User: What surface does this nanobody cover on its target, an MftR C-terminal domain-containing protein from Micrococcales?

Target: MGSPVPQEVSDELKRVVERWQQLPLDHALSRMPLAREVVQALADRVSGSRGRSHTEVPDLGPAVVMDQLTVMVHDVFVTEPDADPTDVVTALSGIRKGL

Starting nanobody: QVQLQESGGGLVQAGGSLRLSCAASGRGFELYVMGWYRQAPGKEREFVATILLFGSTNYADSVKGRFTISRDNAKNTVYLQMNSLKPEDTAVYYCAAYDGRALFDPPFLLVEPDYWGQGTQVTVSS

A model of the two together, with the target as the first chain:
Amino acid sequence: MGSPVPQEVSDELKRVVERWQQLPLDHALSRMPLAREVVQALADRVSGSRGRSHTEVPDLGPAVVMDQLTVMVHDVFVTEPDADPTDVVTALSGIRKGL
Amino acid sequence: QVQLQESGGGLVQAGGSLRLSCAASGRGFELYVMGWYRQAPGKEREFVATILLFGSTNYADSVKGRFTISRDNAKNTVYLQMNSLKPEDTAVYYCAAYDGRALFDPPFLLVEPDYWGQGTQVTVSS
Repeated sequence: MGSPVPQEVSDELKRVVERWQQLPLDHALSRMPLAREVVQALADRVSGSRGRSHTEVPDLGPAVVMDQLTVMVHDVFVTEPDADPTDVVTALSGIRKGL
Repeated sequence: QVQLQESGGGLVQAGGSLRLSCAASGRGFELYVMGWYRQAPGKEREFVATILLFGSTNYADSVKGRFTISRDNAKNTVYLQMNSLKPEDTAVYYCAAYDGRALFDPPFLLVEPDYWGQGTQVTVSS
């Protein structure tokens, strides 16, 4: 993958996605606010860096939220190639620990 | 920009199987939602299947249980395994891709794919 995403971010993202995919549906639904909070924060960060106003990320359910997360993580590092990965790793770890 | 090329079409008898492949060239395949559509002669192009980045799938009712979409991100390839084929499955099959940002558009399933392949003919004889 010719990805701009730093390895430590990619590794943590993989752990989050794998953990999420193993959750029973009722558990995944209960954790949607945790996942959505991070997706929204990353989306806001990307919009802010591009000079755009806030747009609410649509709630398309637990089958879609990890795909949304993956796209937003990618977009952060496309938009901010020099960004410190620590903040993003911390946000991703926050999801994983709450699952 | 991604370019899509289908292969694996052909003539098969009813009850038979075919596996279609779609090779993608360009960057970021792992960030695209991929799908298959088909168009029978004299009919509108219709949805067949989609697959999300991590393997969640959706199928048209007419193919559920018979067709399986899959993807291999390492090979930039999406597949359609077609089993128990019927004459009504005869069509040109198109690979399609949605930019991952379609996942952020509330009417996601109503959005037209951003990229299309050239199509591959599948003919199912009685």

Advisor: It covers a mostly helical patch centred on the target's Met66 to Asp75, where nonpolar side chains lie among polar and acidic ones. Numbering is sequential along each chain and follows no antibody scheme. All structures and effects on binding here are computed by a model, not measured.

User: What happens with Glu30→Ile and Phe104→Val in the binder?

Advisor: Predicted binding is about the same, so the starting design stays. In CDR1, Ile30 gives up the glutamate's contact with target Met1. In CDR3, Val104 still meets target Val57, Gln68, Val71 and Met72, which suggests that a smaller nonpolar side chain can serve there.

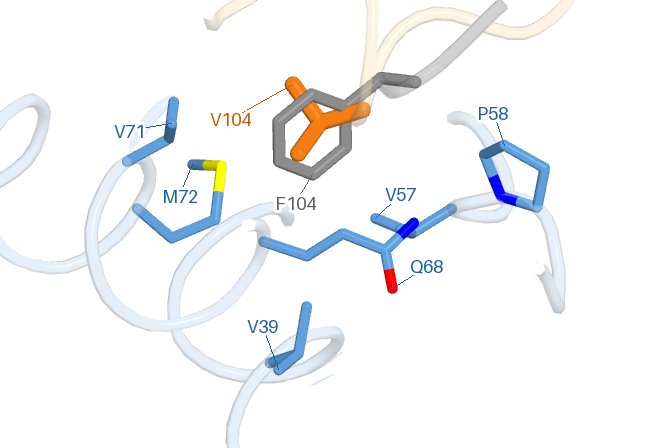
Phe104→Val near target Val57, Gln68, Val71 and Met72, with the old side chain gray, the new one orange and target residues blue. Each close-up shows one of several predicted models, with close polar atoms joined by dashes; the text counts only contacts that most of the models share.

User: And Phe54→Leu, in CDR2?

Advisor: The modelled interaction gets much stronger, making this variant the best design so far. Leucine keeps the ring's contacts with target Val17, Met66 and Asp67 but drops Thr70, and its backbone hydrogen bond goes to Asp67 instead of Gln21. It may simply fit this site more comfortably than a bulky ring.

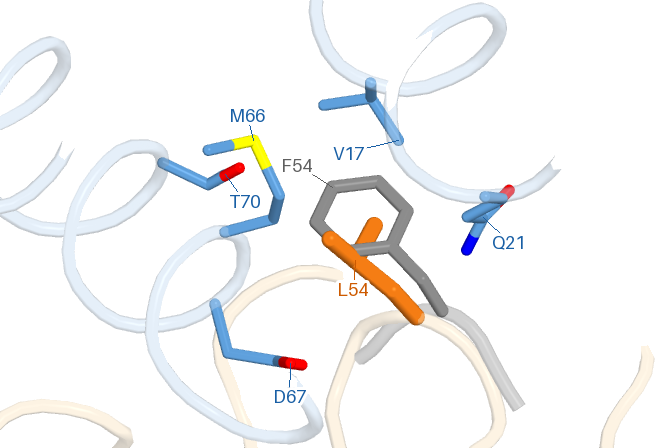
Phe54→Leu among target Val17, Gln21, Met66, Asp67 and Thr70.

User: What does Tyr98→Leu do?

Advisor: It is predicted to strengthen binding and is carried forward. Neither residue at this CDR3 position touches the target steadily, so the contacts do not explain the gain.

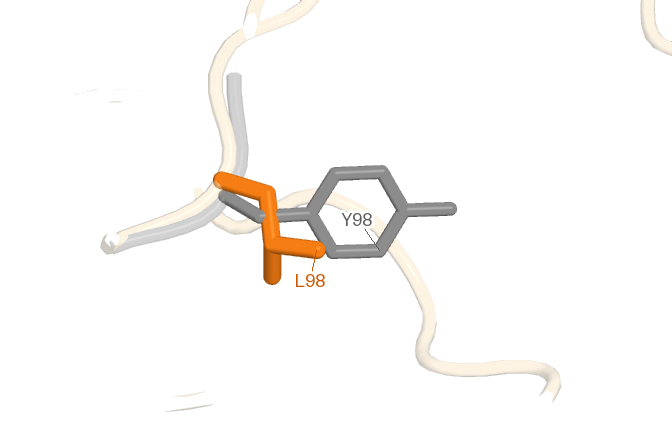
Tyr98→Leu, with no target residue near enough to draw.

User: How about Leu54→Val?

Advisor: Predicted binding is much weaker, and leucine stays. In the best design so far, the backbone here hydrogen-bonds to both Gln21 and Asp67 of the target. Valine preserves those bonds and the Val17 contact, but no longer rests against Met66 or Asp67, probably because it is a carbon shorter. Binder Phe104 also loses a contact with target Val39.

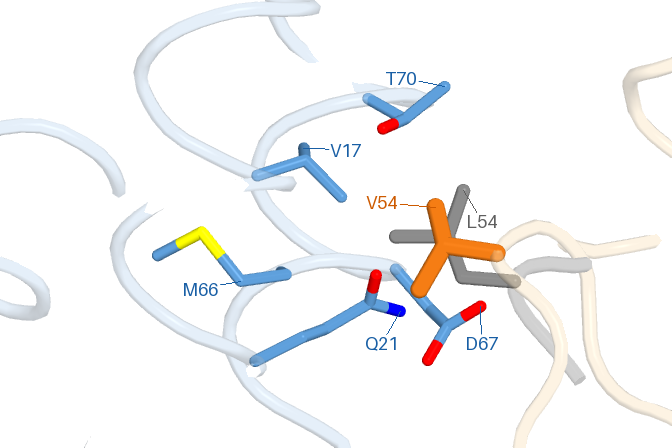
Leu54→Val beside target Val17, Gln21, Met66 and Asp67.

User: What about Leu54→Phe together with Leu109→Pro?

Advisor: This variant is far less likely to bind, by the model. Phe54 keeps both backbone bonds and adds target Thr70, while binder Phe104 loses target Val39. Position 109, in CDR3, has no steady contact either way. The result fits the earlier preference for Leu54, although proline could also disturb its loop.

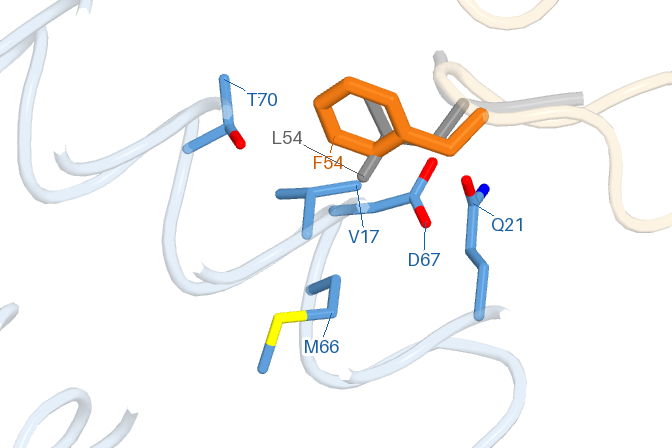
Leu54→Phe beside target Val17, Met66, Asp67 and Thr70.

User: How do Asn58→Tyr and Asp105→Glu fare?

Advisor: The pair is predicted to be beneficial, and both swaps join the best design so far. In CDR2, Tyr58 grazes target Val64, where asparagine had no steady partner. In CDR3, Glu105 loses the aspartate's faint contact with target Pro58, while neighbouring Pro106 settles against target Leu60. The added nonpolar contact may help, but neither swap can be credited alone.

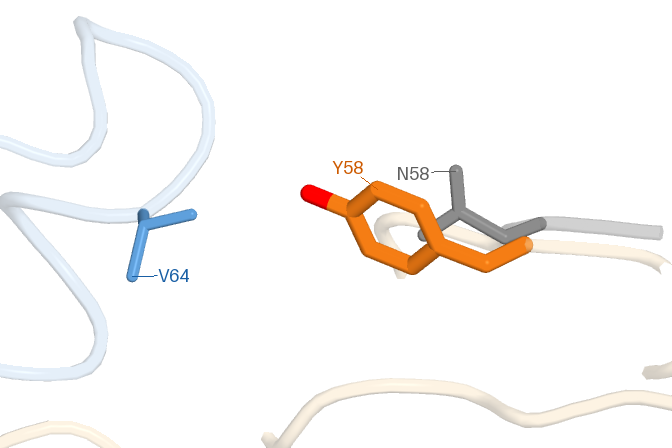
Asn58→Tyr near target Val64.

User: And Phe108→Ser?

Advisor: The modelled interaction gets weaker, so this CDR3 phenylalanine stays. Serine still contacts target Leu60, but binder Pro106 parts from target Pro58 and Leu60, and binder Leu53 from target Thr70. The ring plausibly supports the surrounding packing in a way a small polar group cannot.

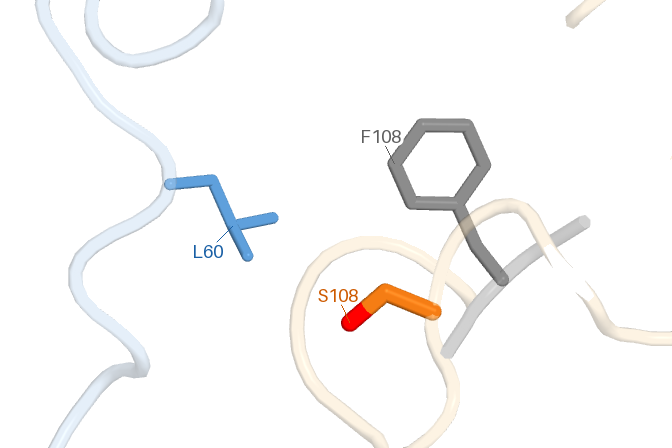
Phe108→Ser next to target Leu60.

User: What comes of Arg27→Lys with Leu103→Phe?

Advisor: Together they are predicted to weaken binding greatly. Lys27, in CDR1, loses the arginine's light touch on the target's first three residues. Phe103, in CDR3, retains the leucine's contacts with target Val64 and Asp67 and its backbone bond to Gln68. However, binder Leu52 and Leu53 lose target Val64 and Thr70 respectively, and binder Ser56 loses its hydrogen bond to the backbone of target Ala63. The larger ring may displace CDR2, though the two swaps' effects cannot be separated.

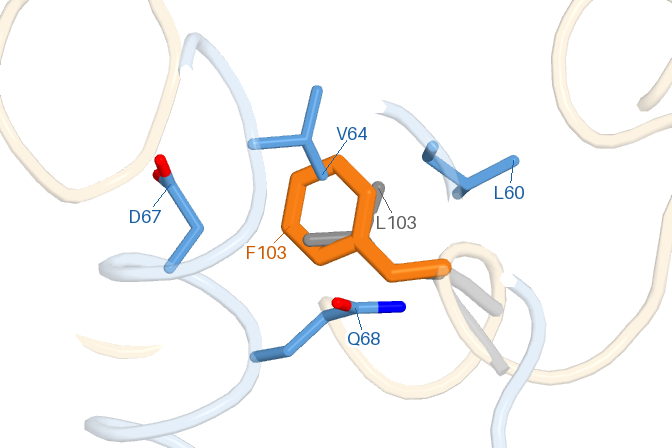
Leu103→Phe among target Leu60, Val64, Asp67 and Gln68.

User: What about Gly100→Asp, in CDR3?

Advisor: It is predicted to be strongly deleterious. Glycine only brushes target Val71. Aspartate presses against it, but brings a negative charge close to target Asp75. Binder Arg101 loses its salt bridge to that same residue, and binder Leu53 loses target Thr70. Repulsion and the broken bridge probably outweigh the added contact.

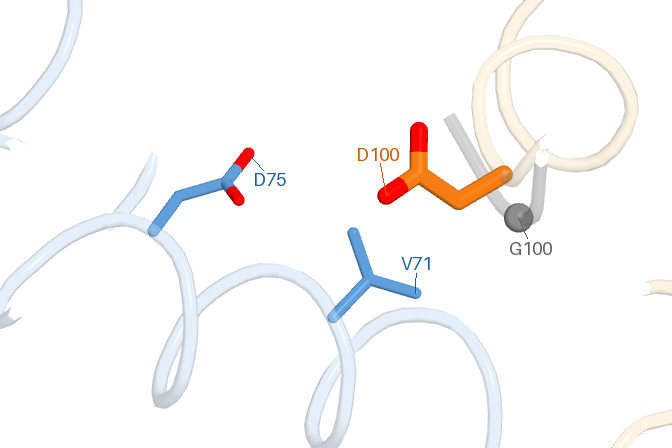
Gly100→Asp near target Val71 and Asp75.

User: How does Arg101→Ala compare with the best design so far?

Advisor: Predicted binding is weaker. Alanine makes no steady contact, so the salt bridge with target Asp75 disappears, along with the arginine's closeness to the positively charged target Arg50. The bridge seems to be worth more than that repulsion costs.

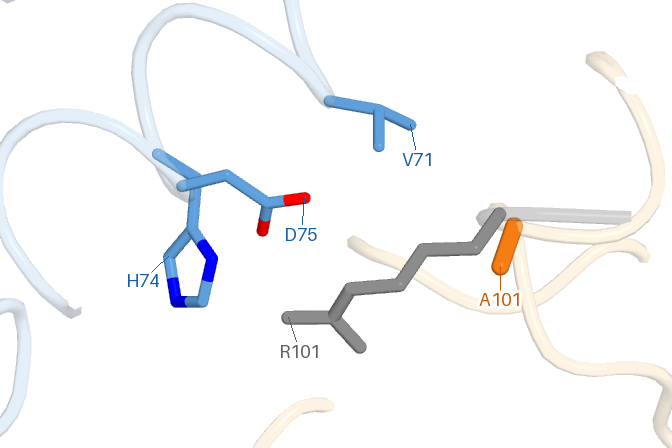
Arg101→Ala near target Val71, His74 and Asp75.

User: And Tyr32→Arg combined with Leu54→Phe?

Advisor: The modelled interaction gets far weaker. Position 32, in CDR1, has no stable target partner before or after. Phe54 again reaches target Thr70, here losing the backbone bond to Asp67. Since the other variant that restores phenylalanine keeps that bond and also fares badly, side-chain shape is the likelier common cause, though Arg32 may contribute.

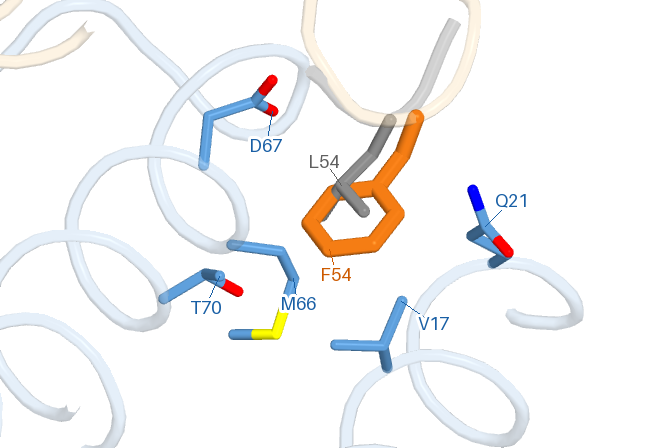
Leu54→Phe with target Val17, Gln21, Met66, Asp67 and Thr70.

User: What happens with Leu54→Val plus Tyr58→Met?

Advisor: By the model, this variant is much less likely to bind. Val54 again loses the packing against target Met66 and Asp67, and Met58 lacks the tyrosine's slight contact with target Val64. Binder Leu52, Leu53 and Pro106 also let go of target Val64, Thr70 and Leu60 respectively. Valine is costly by itself, so methionine's share is unclear.

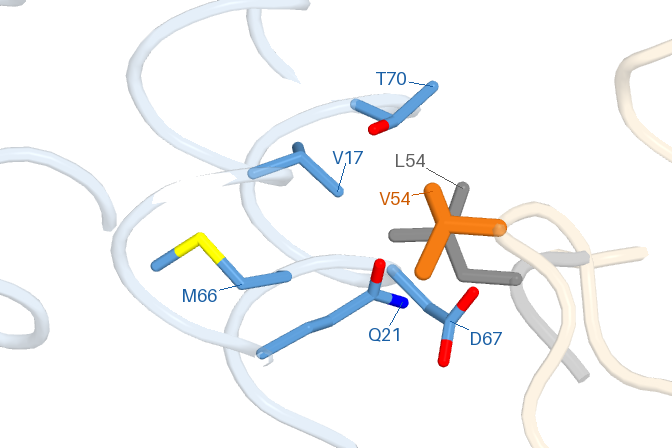
Leu54→Val with target Val17, Met66 and Asp67.

User: How about Leu52→Gly and Phe108→Arg?

Advisor: Predicted binding is far weaker. Leu52 lies against target Val64 and Asp67, whereas glycine only skims Asp67, and Arg108 hardly reaches the ring's partner, target Leu60. Binder Leu54 picks up target Leu13 but loses Met66 and both backbone bonds. Removing two nonpolar supports may let CDR2 shift.

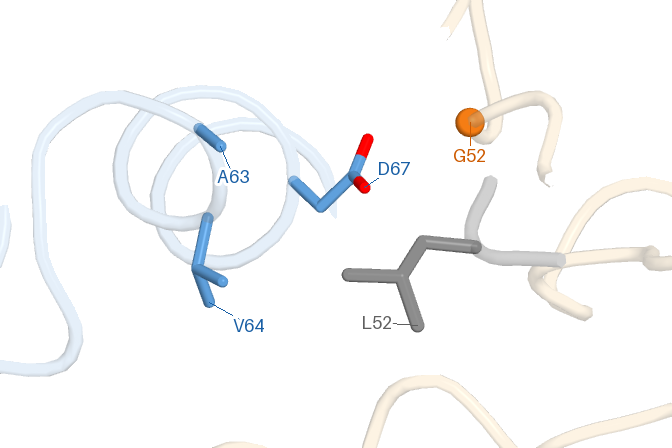
Leu52→Gly beside target Ala63, Val64 and Asp67.

User: What does Leu52→Arg do alone?

Advisor: It is predicted to weaken binding sharply. The model cannot place this variant reliably, so there are no new contacts to read. A long, charged side chain presumably suits the spot by target Val64 poorly, even with acidic Asp67 nearby.

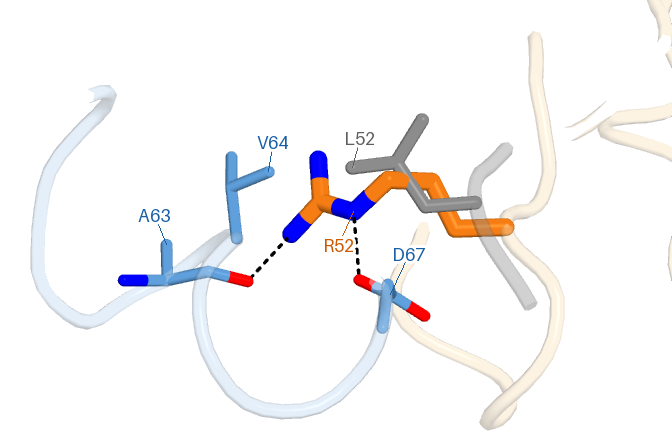
Leu52→Arg beside target Ala63, Val64 and Asp67.

User: And Pro106→Gly?

Advisor: The swap is predicted to be roughly neutral, and proline stays. Its contacts with target Pro58 and Leu60 become glancing with glycine, which suggests that they contribute little by themselves.

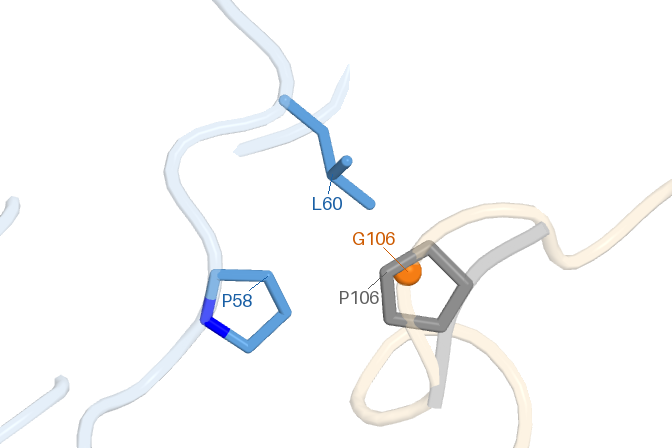
Pro106→Gly near target Pro58 and Leu60.

User: What about Phe104→Trp?

Advisor: The modelled interaction gets much weaker. Phenylalanine nestles among target Val39, Val57, Gln68, Val71 and Met72, while the tryptophan variant has no dependable predicted placement. Its double ring may be too large for that pocket.

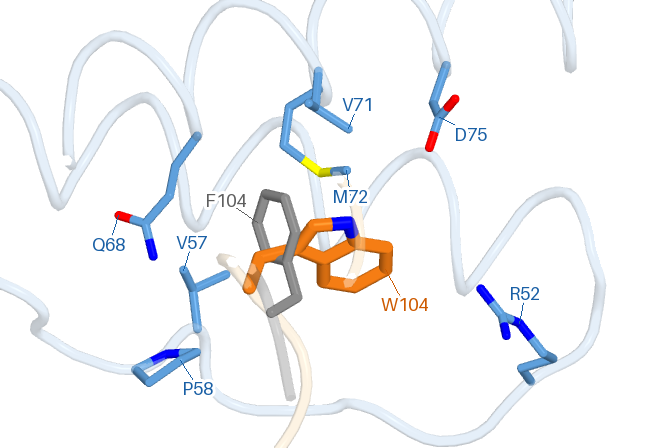
Phe104→Trp among target Val57, Gln68, Val71 and Met72.

User: Which design ranks highest overall?

Advisor: The one carrying Phe54→Leu, Asn58→Tyr, Tyr98→Leu and Asp105→Glu. Its predicted binding is much stronger than the starting design's, and its interface is modelled with confidence.

Its sequence: QVQLQESGGGLVQAGGSLRLSCAASGRGFELYVMGWYRQAPGKEREFVATILLLGSTYYADSVKGRFTISRDNAKNTVYLQMNSLKPEDTAVYYCAALDGRALFEPPFLLVEPDYWGQGTQVTVSS

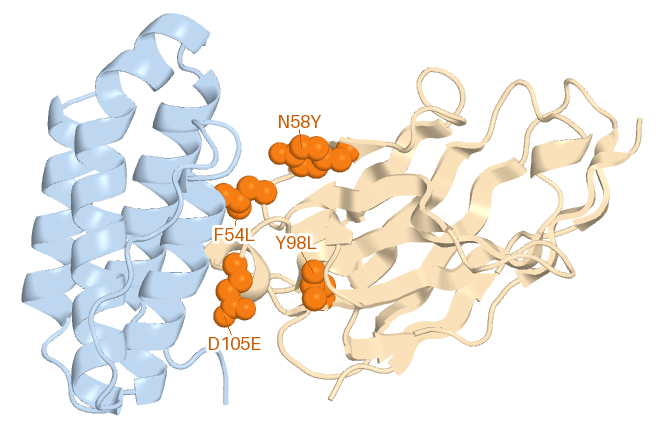
The whole final complex, with the target pale blue, the binder pale orange and side chains that differ from the start as orange spheres.

User: So what does this target want from a binder?

Advisor: The predictions favor nonpolar side chains of well-matched size in CDR2 and CDR3. Binder position 54 does best with leucine, facing target Val17, Met66 and Asp67. Binder Leu52, Leu53 and Leu103 cover target Val64, Asp67 and Thr70, with backbone hydrogen bonds to Asp67 and Gln68. Binder Phe104 occupies the pocket by target Val71 and Met72, where valine also seems tolerated, and binder Phe108 covers target Leu60.

They also favor a positive charge at binder position 101, opposite target Asp75, along with the binder's Leu98 and its pairing of Tyr58 with Glu105, though those three make little or no direct contact.

In the binder, the predictions argue against phenylalanine or valine at 54, arginine at 52, aspartate at 100, alanine at 101, tryptophan at 104 and serine at 108. Glycine at 52, phenylalanine at 103 and arginine at 108 are suspect too, but appear only alongside another swap.